The target is a HIRAN domain-containing protein from Sphingomonas.

Target sequence: MGCNDFSLPAVGEVYDNEDGTSRQDELRLLVPGDVLALVREPDNPHDRMAVAIFTARGVRVGYLRRDRAVWVGSKIDRGYPINVIVERVKGAHLQGAKLGLVMRVNMDGEEPELDEQPVRRAAA

Starting nanobody sequence: QVQLVESGGGLVQPGRSLRLSCAASGYISRRAIRAWYRQAPGKQRELVASIVYNGRAYYADSVKGRFTISRDNGKNTVYLQMNSLKPEDTAVYYCNVITGPYWGQGTQVTVSS

The predicted pose of the binder on its target:
Amino acid sequence: MGCNDFSLPAVGEVYDNEDGTSRQDELRLLVPGDVLALVREPDNPHDRMAVAIFTARGVRVGYLRRDRAVWVGSKIDRGYPINVIVERVKGAHLQGAKLGLVMRVNMDGEEPELDEQPVRRAAA
Amino acid sequence: QVQLVESGGGLVQPGRSLRLSCAASGYISRRAIRAWYRQAPGKQRELVASIVYNGRAYYADSVKGRFTISRDNGKNTVYLQMNSLKPEDTAVYYCNVITGPYWGQGTQVTVSS
């Protein structure tokens, strides 16, 4: 069972968190390769299958789409070694654009790899 | 299966320093976001600092510039250097991972004249 990295977009990035923190402001701080955490929210009143996305600052920046949340949430519950990094922040170079998050995910305990792209302006 | 054990707390005067350590047994992904939390009596547990595998660190506003989180990749150990301690820093300190349920007993830090 080799490395199976895949890309996964977030949803809900445009809404603020209940504690008043801004998901959009946090997304502006992210760069490709930044580590993210997936957290089950079984007490979420809108969706008991919700899987939230947290940054290293402990800020929620969005959720997995429902169909992915069911599958990924099962893996979380079963203790899979899931590693997630930022693949890209959509809209980051456009003034005034709503930002979107795309993640790169590995569920086998391996480091997710960004594709044959250079690490932003880094030597190959 | 993972156990995290905090150490290094104590009673100190304001303005002094302490260094906390977090020893881990069992498997923790090297990609896990390692974190320190604290809980003062009657208050909710709060995130104090976190660090990712490449050494980038993040801090709560109340501790920025005074606290430094670090990790020793070879020993899977995480540290919290706490400088310029204030009475408001008095709490039980816990380490964990952002997604982890691995709460230990914590280590008490008391900052008092």
């Amino acid at each position: 069972m080799g490395c199976n990295d895949f890309s996964l977009p977030a949803v809900g990035e445009v809404y603020d968190n209940e504690d008043g923190t801004s998901r959009q402001d946090e997304l502006r701080l992210l760069v490709p390769g930044d580590v993210l955490a997936l957290v089950r929210e079984p007490d979420n009143p809108h969706d008991r299958m919700a899987v939230a996305i947290f940054t290293a600052r402990g800020v929620r920046v969005g959720y997995l789409r429902r169909d992915r949340a069911v599958w990924v949430g099962s893996k979380i519950d079963r203790g899979y070694p899931i590693n997630v990094i930022v693949e890209r922040v959509k809209g980051a170079h456009l003034q005034g654009a709503k930002l979107g998050l795309v993640m790169r995910v590995n569920m086998d305990g391996e480091e997710p790899e960004l594709d044959e792209q250079p690490v932003r302006r880094a030597a190959a | 299966q993972v156990q995290l054990v905090e150490s290094g707390g104590g009673l100190v005067q304001p303005g002094r320093s302490l260094r906390l350590s977090c020893a881990a047994s069992g498997y923790i992904s090297r990609r896990a976001i390692r974190a320190w939390y604290r809980q003062a009596p009657g208050k909710q547990r709060e995130l104090v600092a976190s660090i990712v595998y490449n050494g980038r660190a993040y801090y709560a506003d109340s501790v920025k510039g005074r606290f430094t989180i670090s990790r020793d990749n070879g020993k899977n150990t995480v540290y919290l250097q706490m400088n310029s301690l204030k009475p408001e820093d008095t709490a039980v300190y816990y380490c964990n991972v952002i997604t982890g349920p691995y709460w230990g007993q914590g280590t008490q830090v008391t900052v008092s004249s």

Every structure and effect on binding below is a computed prediction, presumably a reasonable guess but never measured.

## Variant 1

In the nanobody, Arg30 grazes target Glu111, Ser50 hydrogen-bonds to the backbone of target Ala56, and Arg56 forms a salt bridge with target Asp34. Does p.Arg30Leu/p.Ser50Arg/p.Arg56Thr improve predicted binding, or is it a liability?

It is a severe liability, and no reliable binding pose emerges. Losing those polar bonds may be responsible, though the mutations cannot be judged separately.

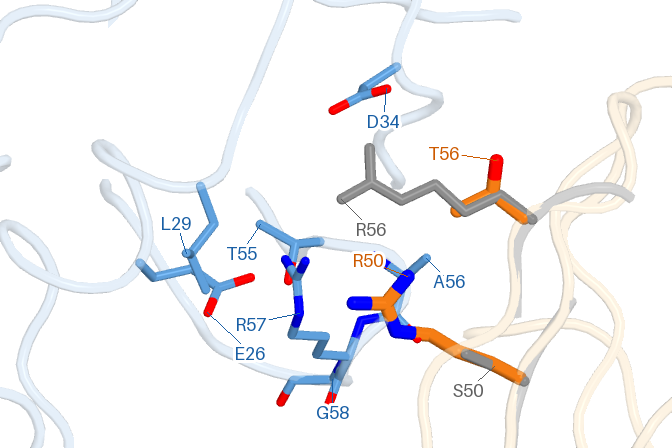
Mutations p.Ser50Arg/p.Arg56Thr overlaid on the earlier pose, with old side chains gray, new ones orange, and target residues, including Asp34, Ala56 and Arg57, blue. Dashes in these pictures mark polar contacts in a single prediction; the text counts only contacts that most of the models share.

## Variant 2

Nanobody Arg31 meets target Asn83 and pairs with Glu111, Ile33 touches target Val35 and Ala56, Tyr58 target Ala56 and Arg57, and Ile98 target Ala37. Would p.Arg31Asn/p.Ile33Gly/p.Tyr58Asp/p.Ile98Gly be expected to give a better binder?

No, a far worse one, which cannot be placed with confidence. Together the mutations probably strip away too much packing surface.

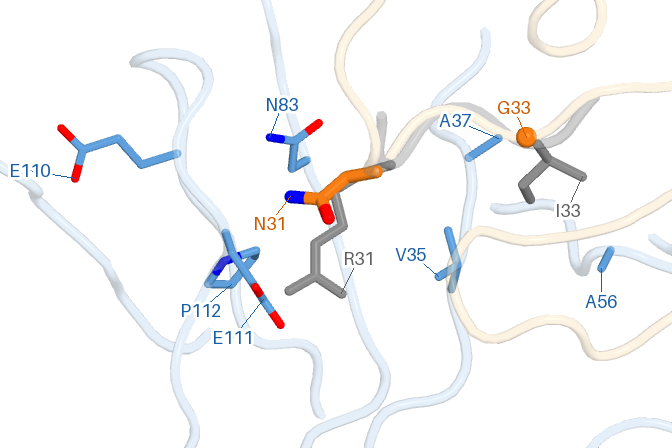
Mutations p.Arg31Asn/p.Ile33Gly overlaid on the earlier pose near target Val35, Ala56, Asn83 and Glu111.

## Variant 3

Nanobody Ser50 bonds to target Ala56, while Val52 and Ile98 rest against target Val35 and Ala37, respectively. Does p.Ser50Gly/p.Val52Ser/p.Ile98Arg retain, exceed or fall short of the starting design's predicted binding?

It falls far short, with an uncertain pose. Putting polar groups against nonpolar residues while deleting a hydrogen bond is a plausible cause.

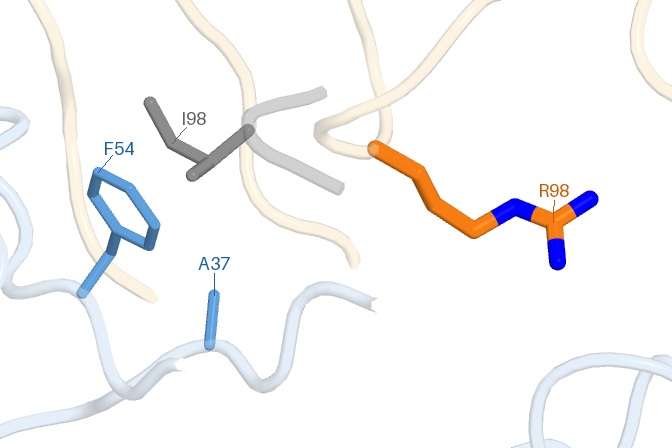
Mutation p.Ile98Arg overlaid on the earlier pose beside target Ala37 and Phe54.

## Variant 4

Nanobody Tyr58 lies against target Ala56 and Arg57. Does the p.Tyr58Gly variant gain or lose predicted affinity?

It loses a great deal, and no dependable complex results. Glycine leaves no side chain to cover this target loop and may also loosen the nanobody's backbone.

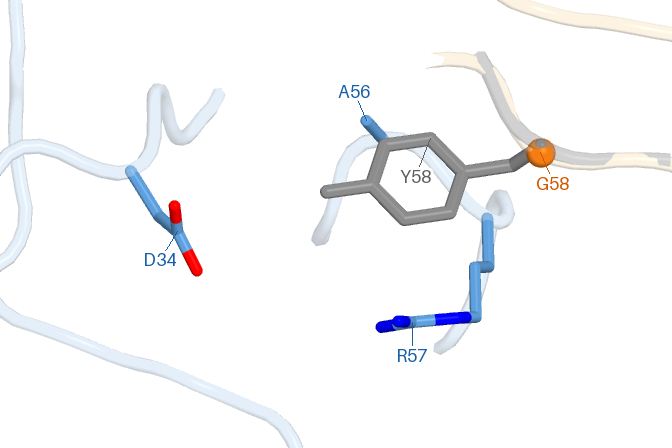
Mutation p.Tyr58Gly overlaid on the earlier pose near target Asp34, Ala56 and Arg57.

## Variant 5

Nanobody Arg30 brushes target Glu111, Val52 and Tyr53 contact target Val35, Tyr53 also hydrogen-bonds to target Glu111, and Ile98 meets target Ala37. Is modelled binding lower or higher after p.Arg30Ile/p.Val52Thr/p.Tyr53His/p.Ile98Leu?

It is lower, and the new contacts are uncertain. The shorter histidine may miss target Glu111, but any of the mutations could contribute.

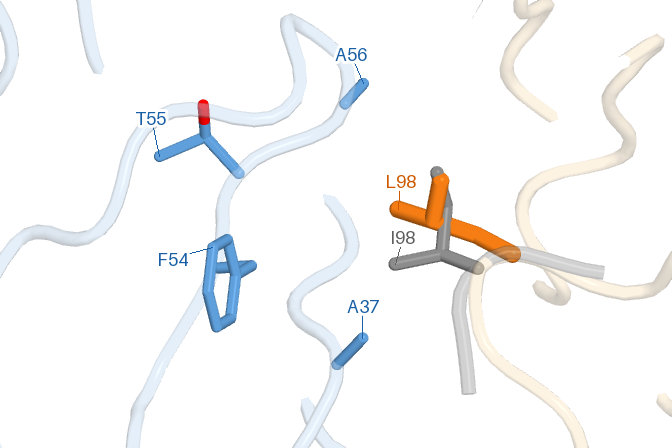
Mutation p.Ile98Leu with target Ala37, Phe54, Thr55 and Ala56.

## Variant 6

Nanobody Arg30 only just reaches target Glu111. Does p.Arg30Ile alone push predicted affinity up or down?

Neither, it seems, so the starting design remains the current lead. Ile30 makes no lasting target contact. The arginine apparently adds little, and this mutation alone does not explain the previous loss.

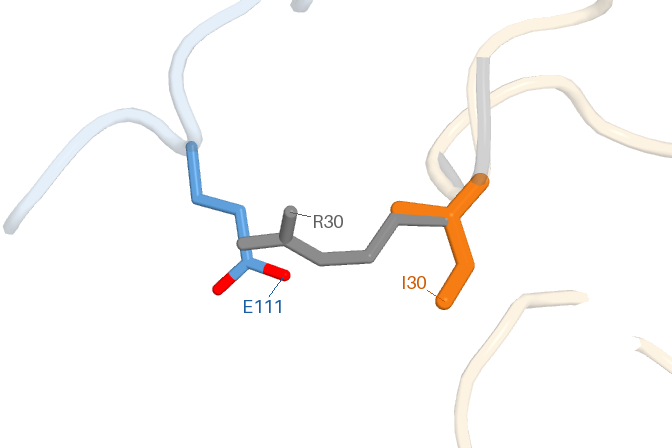
Mutation p.Arg30Ile with target Glu111.

## Variant 7

Nanobody Ile33 sits against target Val35 and Ala56. Does p.Ile33Pro help computed binding, or is it a liability?

It is a major liability, leaving no convincing pose. Proline restricts the backbone and removes an amide hydrogen, so it may distort the nanobody as well as spoil the packing.

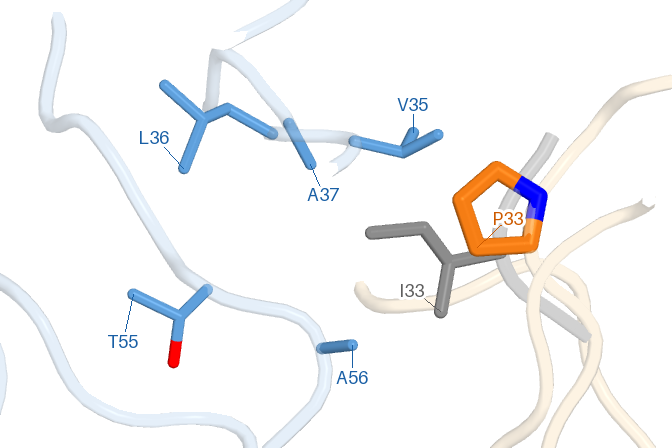
Mutation p.Ile33Pro overlaid on the earlier pose near target Val35, Ala37 and Ala56.

## Variant 8

Ile98, in the nanobody's CDR3 loop, touches target Ala37. Would ordering p.Ile98Met be expected to yield a better binder?

No, an equivalent one, and it is not kept. Met98 also contacts target Ala37, suggesting that another hydrophobic side chain of similar size can do the job.

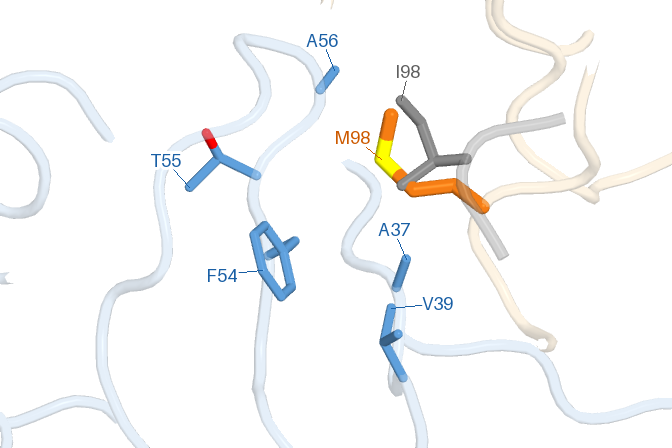
Mutation p.Ile98Met with target Ala37, Val39 and Phe54.

## Variant 9

Ser50, in CDR2, hydrogen-bonds to the backbone of target Ala56. Does p.Ser50Ala match, exceed or fall short of the current lead's predicted binding?

It falls short, and its placement is doubtful. Alanine is serine without the hydroxyl, so that hydrogen bond probably matters.

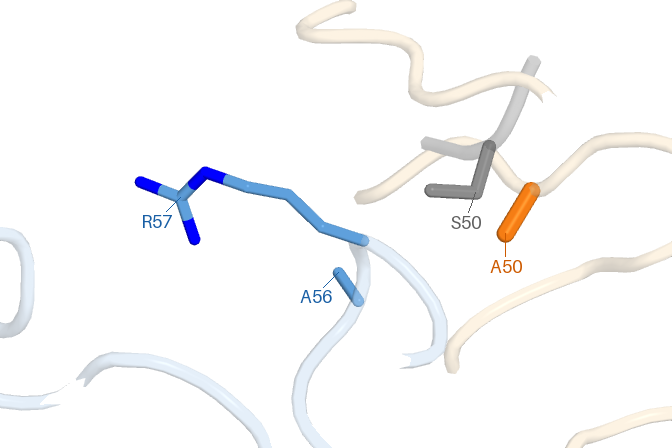
Mutation p.Ser50Ala with target Ala56 and Arg57.

## Variant 10

Nanobody Ser29 grazes target Asn83, Arg30 grazes target Glu111, Arg56 pairs with target Asp34, and Thr99 contacts target Ala37 and Val39. Does p.Ser29Asn/p.Arg30Ile/p.Arg56Lys/p.Thr99Leu gain or lose modelled affinity?

It gains greatly and becomes the current lead. Asn29 meets target Pro81 and hydrogen-bonds to target Asn83, while Leu99 lies against target Val39 and Phe54. Ile30 has no stable contact, Lys56 scarcely reaches target Asp34, and unchanged Arg31 gains a hydrogen bond to the backbone of target Gly109. The new contacts may outweigh the lost salt bridge, but no single mutation can take the credit.

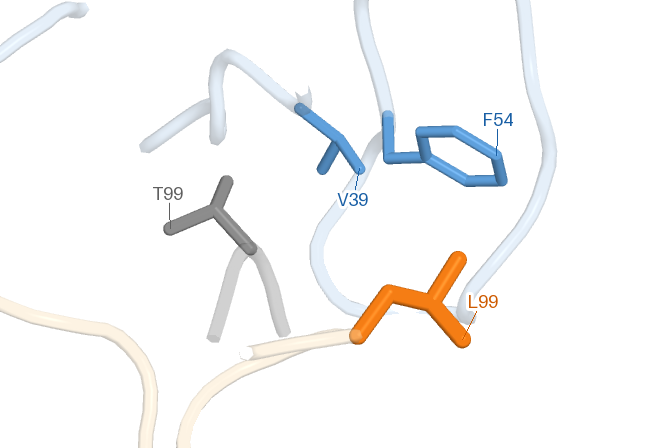
Mutation p.Thr99Leu beside target Val39 and Phe54, with the old nanobody overlaid on the new pose.

## Variant 11

Nanobody Ile33 now contacts target Val35, Leu36 and Ala56. Is predicted binding lower or higher after p.Ile33Phe?

It is much lower, with no trustworthy pose. The ring is probably too bulky here, so hydrophobicity alone seems insufficient.

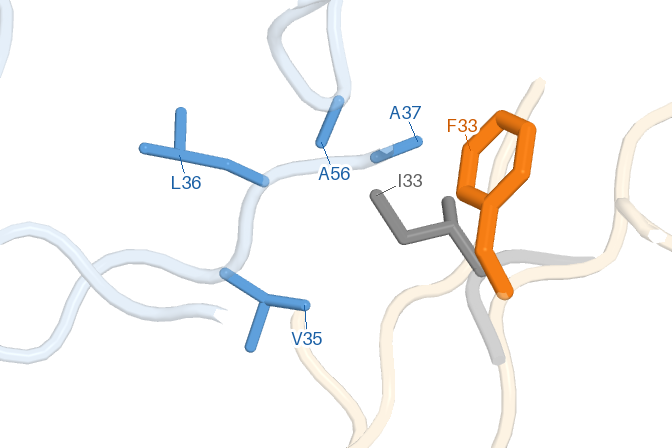
Mutation p.Ile33Phe overlaid on the earlier pose near target Val35, Leu36, Ala37 and Ala56.

## Variant 12

Nanobody Tyr58 touches target Ala56 and Arg57, Leu99 touches target Val39 and Phe54, and Gly100 has no consistent partner. Does p.Tyr58Phe/p.Leu99Gly/p.Gly100Thr move computed affinity up or down?

Up, making this the current lead. Phe58 stays against target Arg57, Gly99 skims target Val39 and Phe54, and Thr100 skims target Val39. Nanobody Arg31 stops packing against target Glu111 and takes over Asn29's contacts with target Pro81 and Asn83, while Ile33 reaches target Ala37. The interface seems to resettle, though these contacts do not clearly explain the gain.

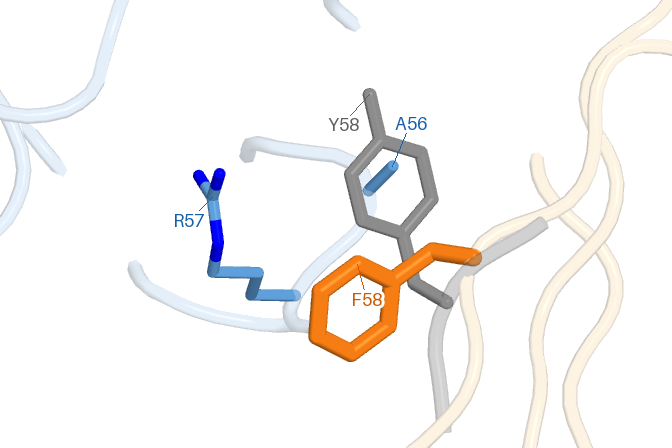
Mutation p.Tyr58Phe with target Ala56 and Arg57.

## Variant 13

Nanobody Tyr27 brushes target Gly79, Ile33 contacts target Ala37 and Ala56, Tyr53 engages target Val35, Asn83 and Glu111, and Gly99 skims target Val39 and Phe54. Is p.Tyr27Met/p.Ile33Ser/p.Tyr53Val/p.Gly99Ala an improvement or a liability for predicted binding?

It is a heavy liability, and the pose is unresolved. Reduced packing at nanobody positions 33 and 53 is plausible, though the other mutations may also hurt.

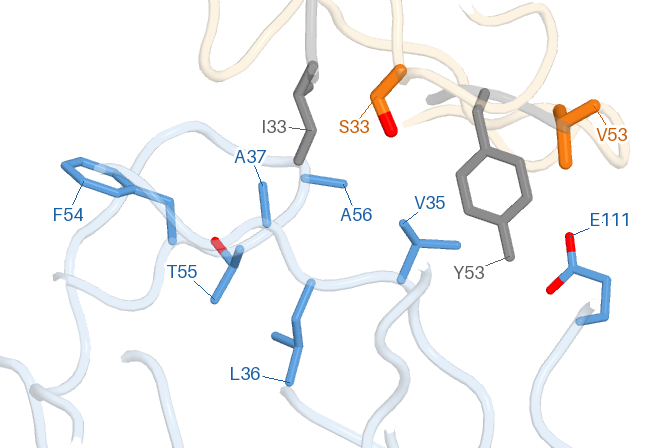
Mutations p.Ile33Ser/p.Tyr53Val with target Val35, Ala37, Ala56 and Glu111.

## Variant 14

Nanobody Phe58 rests on target Arg57. Would the reversal p.Phe58Tyr be expected to make a better binder?

No, an equivalent one, so Phe58 stays. Tyr58 makes the same contact, implying that the ring matters and the hydroxyl is optional. The gain in variant 12 therefore probably comes from its CDR3 mutations.

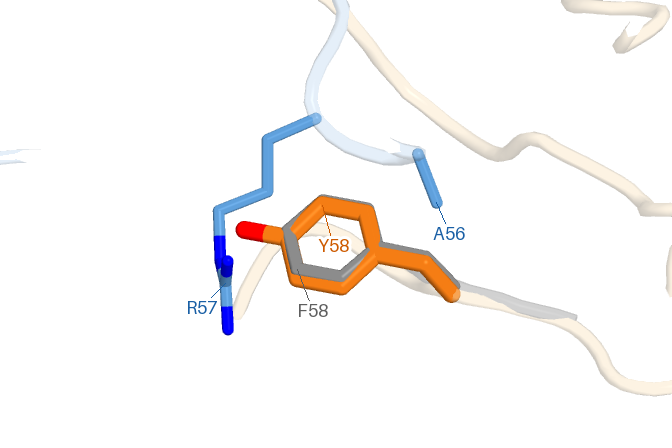
Mutation p.Phe58Tyr with target Ala56 and Arg57.

## Variant 15

Nanobody Ser50 still bonds to the backbone of target Ala56. Does p.Ser50His retain, exceed or fall short of the current lead's modelled binding?

It falls far short, without a credible pose. Histidine can form hydrogen bonds, but its ring is probably too large to fit where serine does.

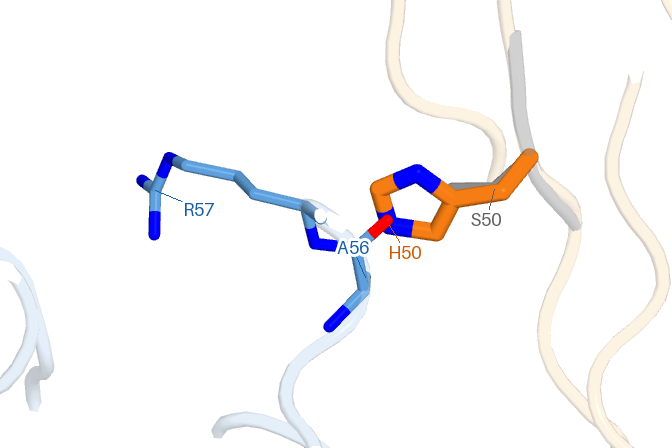
Mutation p.Ser50His overlaid on the earlier pose beside target Ala56 and Arg57.

## Variant 16

Arg31, in CDR1, lies against target Pro81 and Asn83 and hydrogen-bonds to target Asn83 and the Gly109 backbone. Does p.Arg31Ala gain or lose predicted affinity?

It gains, becoming the current lead. Ala31 only brushes target Ala37, Ile82 and Asn83, but nanobody Tyr27 now hydrogen-bonds to the backbone of target Gly79, and Ile30 meets target Pro81. Removing a long side chain, even a well-connected one, may let the rest of the loop settle closer.

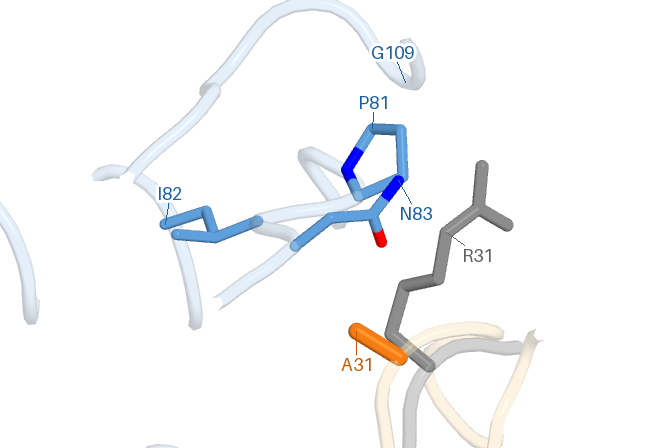
Mutation p.Arg31Ala with target Pro81, Ile82, Asn83 and Gly109.

## Variant 17

Nanobody Asn29 now bonds to the backbone of target Tyr80, Tyr53 engages target Val35, Asn83 and Glu111, and Ile98 contacts target Phe54 and Gly58. Is computed binding lower or higher after p.Asn29Phe/p.Tyr53Leu/p.Ile98Thr?

It is far lower. Phe29 and Leu53 have no persistent contacts, and Thr98 keeps only target Phe54. Lost hydrogen bonds and reduced packing probably add up.

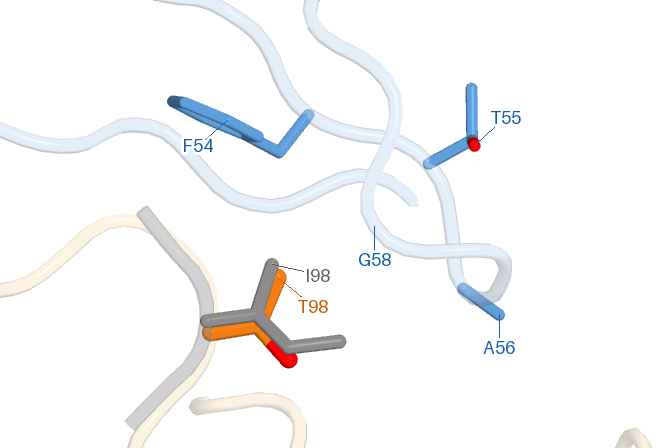
Mutation p.Ile98Thr with target Phe54, Thr55, Ala56 and Gly58.

## Variant 18

Nanobody Tyr53 lies across target Val35, Asn83 and Glu111, hydrogen-bonding to the glutamate. Does p.Tyr53Leu alone push predicted affinity up or down?

Down. Leu53 merely grazes target Asn83, presumably because it lacks tyrosine's reach and hydroxyl. The drop is smaller than in variant 17, suggesting that at least one other mutation there also hurts.

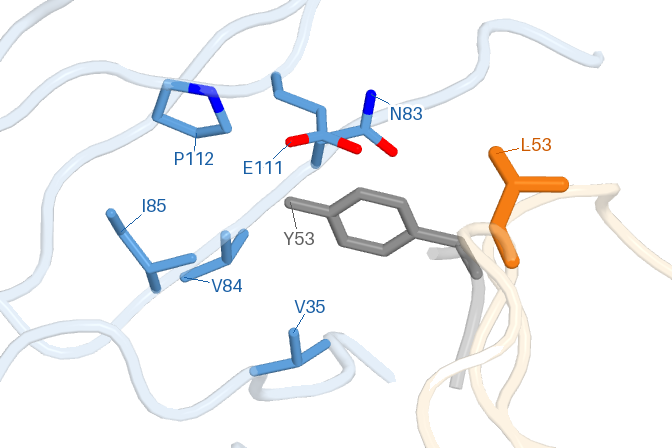
Mutation p.Tyr53Leu with target Val35, Asn83 and Glu111.

## Variant 19

Nanobody Gly99 lightly touches target Val39 and Phe54. Does p.Gly99Ser improve modelled binding, or is it a liability?

It is a large liability, so Gly99 stays. Ser99 presses against both residues and Phe58 gains target Ala56, but Tyr27 loses its packing and hydrogen bond with target Gly79. Earlier leads accommodate threonine and leucine here, so size alone is an unlikely explanation. In this background, serine may shift the nanobody at CDR1's expense.

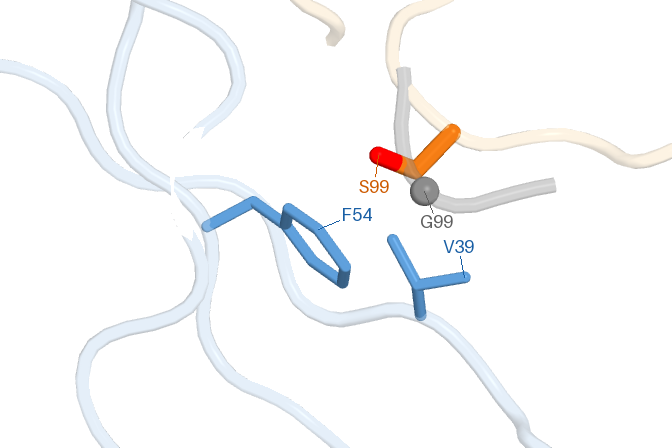
Mutation p.Gly99Ser with target Val39 and Phe54.

## What the predictions favor

The best design overall is variant 16, with a confidently modelled interface and far better predicted binding than the start. It carries p.Ser29Asn/p.Arg30Ile/p.Arg31Ala/p.Arg56Lys/p.Tyr58Phe/p.Thr99Gly/p.Gly100Thr.

Final sequence: QVQLVESGGGLVQPGRSLRLSCAASGYINIAAIRAWYRQAPGKQRELVASIVYNGKAFYADSVKGRFTISRDNGKNTVYLQMNSLKPEDTAVYYCNVIGTPYWGQGTQVTVSS

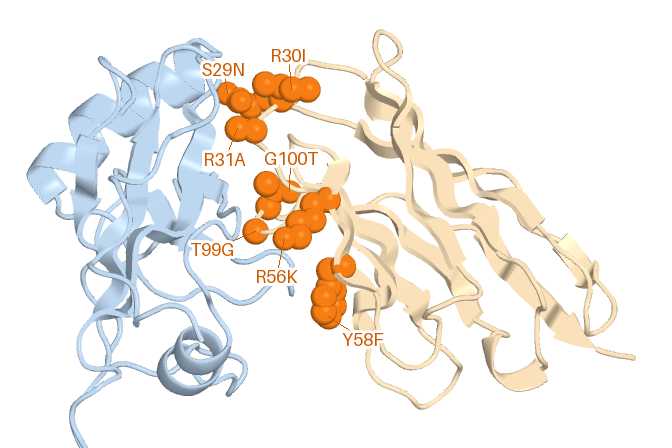
The final complex, with the target pale blue, the nanobody pale orange, and side chains that differ from the start as orange spheres.

Around the target's Ala56 and Arg57 loop, the predictions favor a close fit: isoleucine at nanobody position 33 against target Ala37 and Ala56, a small hydroxyl-bearing serine at 50 for the backbone hydrogen bond, and phenylalanine or tyrosine at 58, which joins framework Leu47 against target Arg57. Nearby, they favor tyrosine at 53, bonding to target Glu111 and sharing target Val35 with nanobody Val52. A hydrophobic side chain at 98 covers target Phe54 and Gly58.

In CDR1, they favor a small residue at 31, with Tyr27 and Asn29 bonding to the target backbone at Gly79 and Tyr80, and Ile30 against target Pro81. The starting salt bridges appear dispensable.

The predictions argue against proline or a bulky ring at nanobody position 33, removing the hydroxyl or adding bulk at 50, losing the aromatic ring at 53 or 58, and replacing the final design's Gly99 with serine.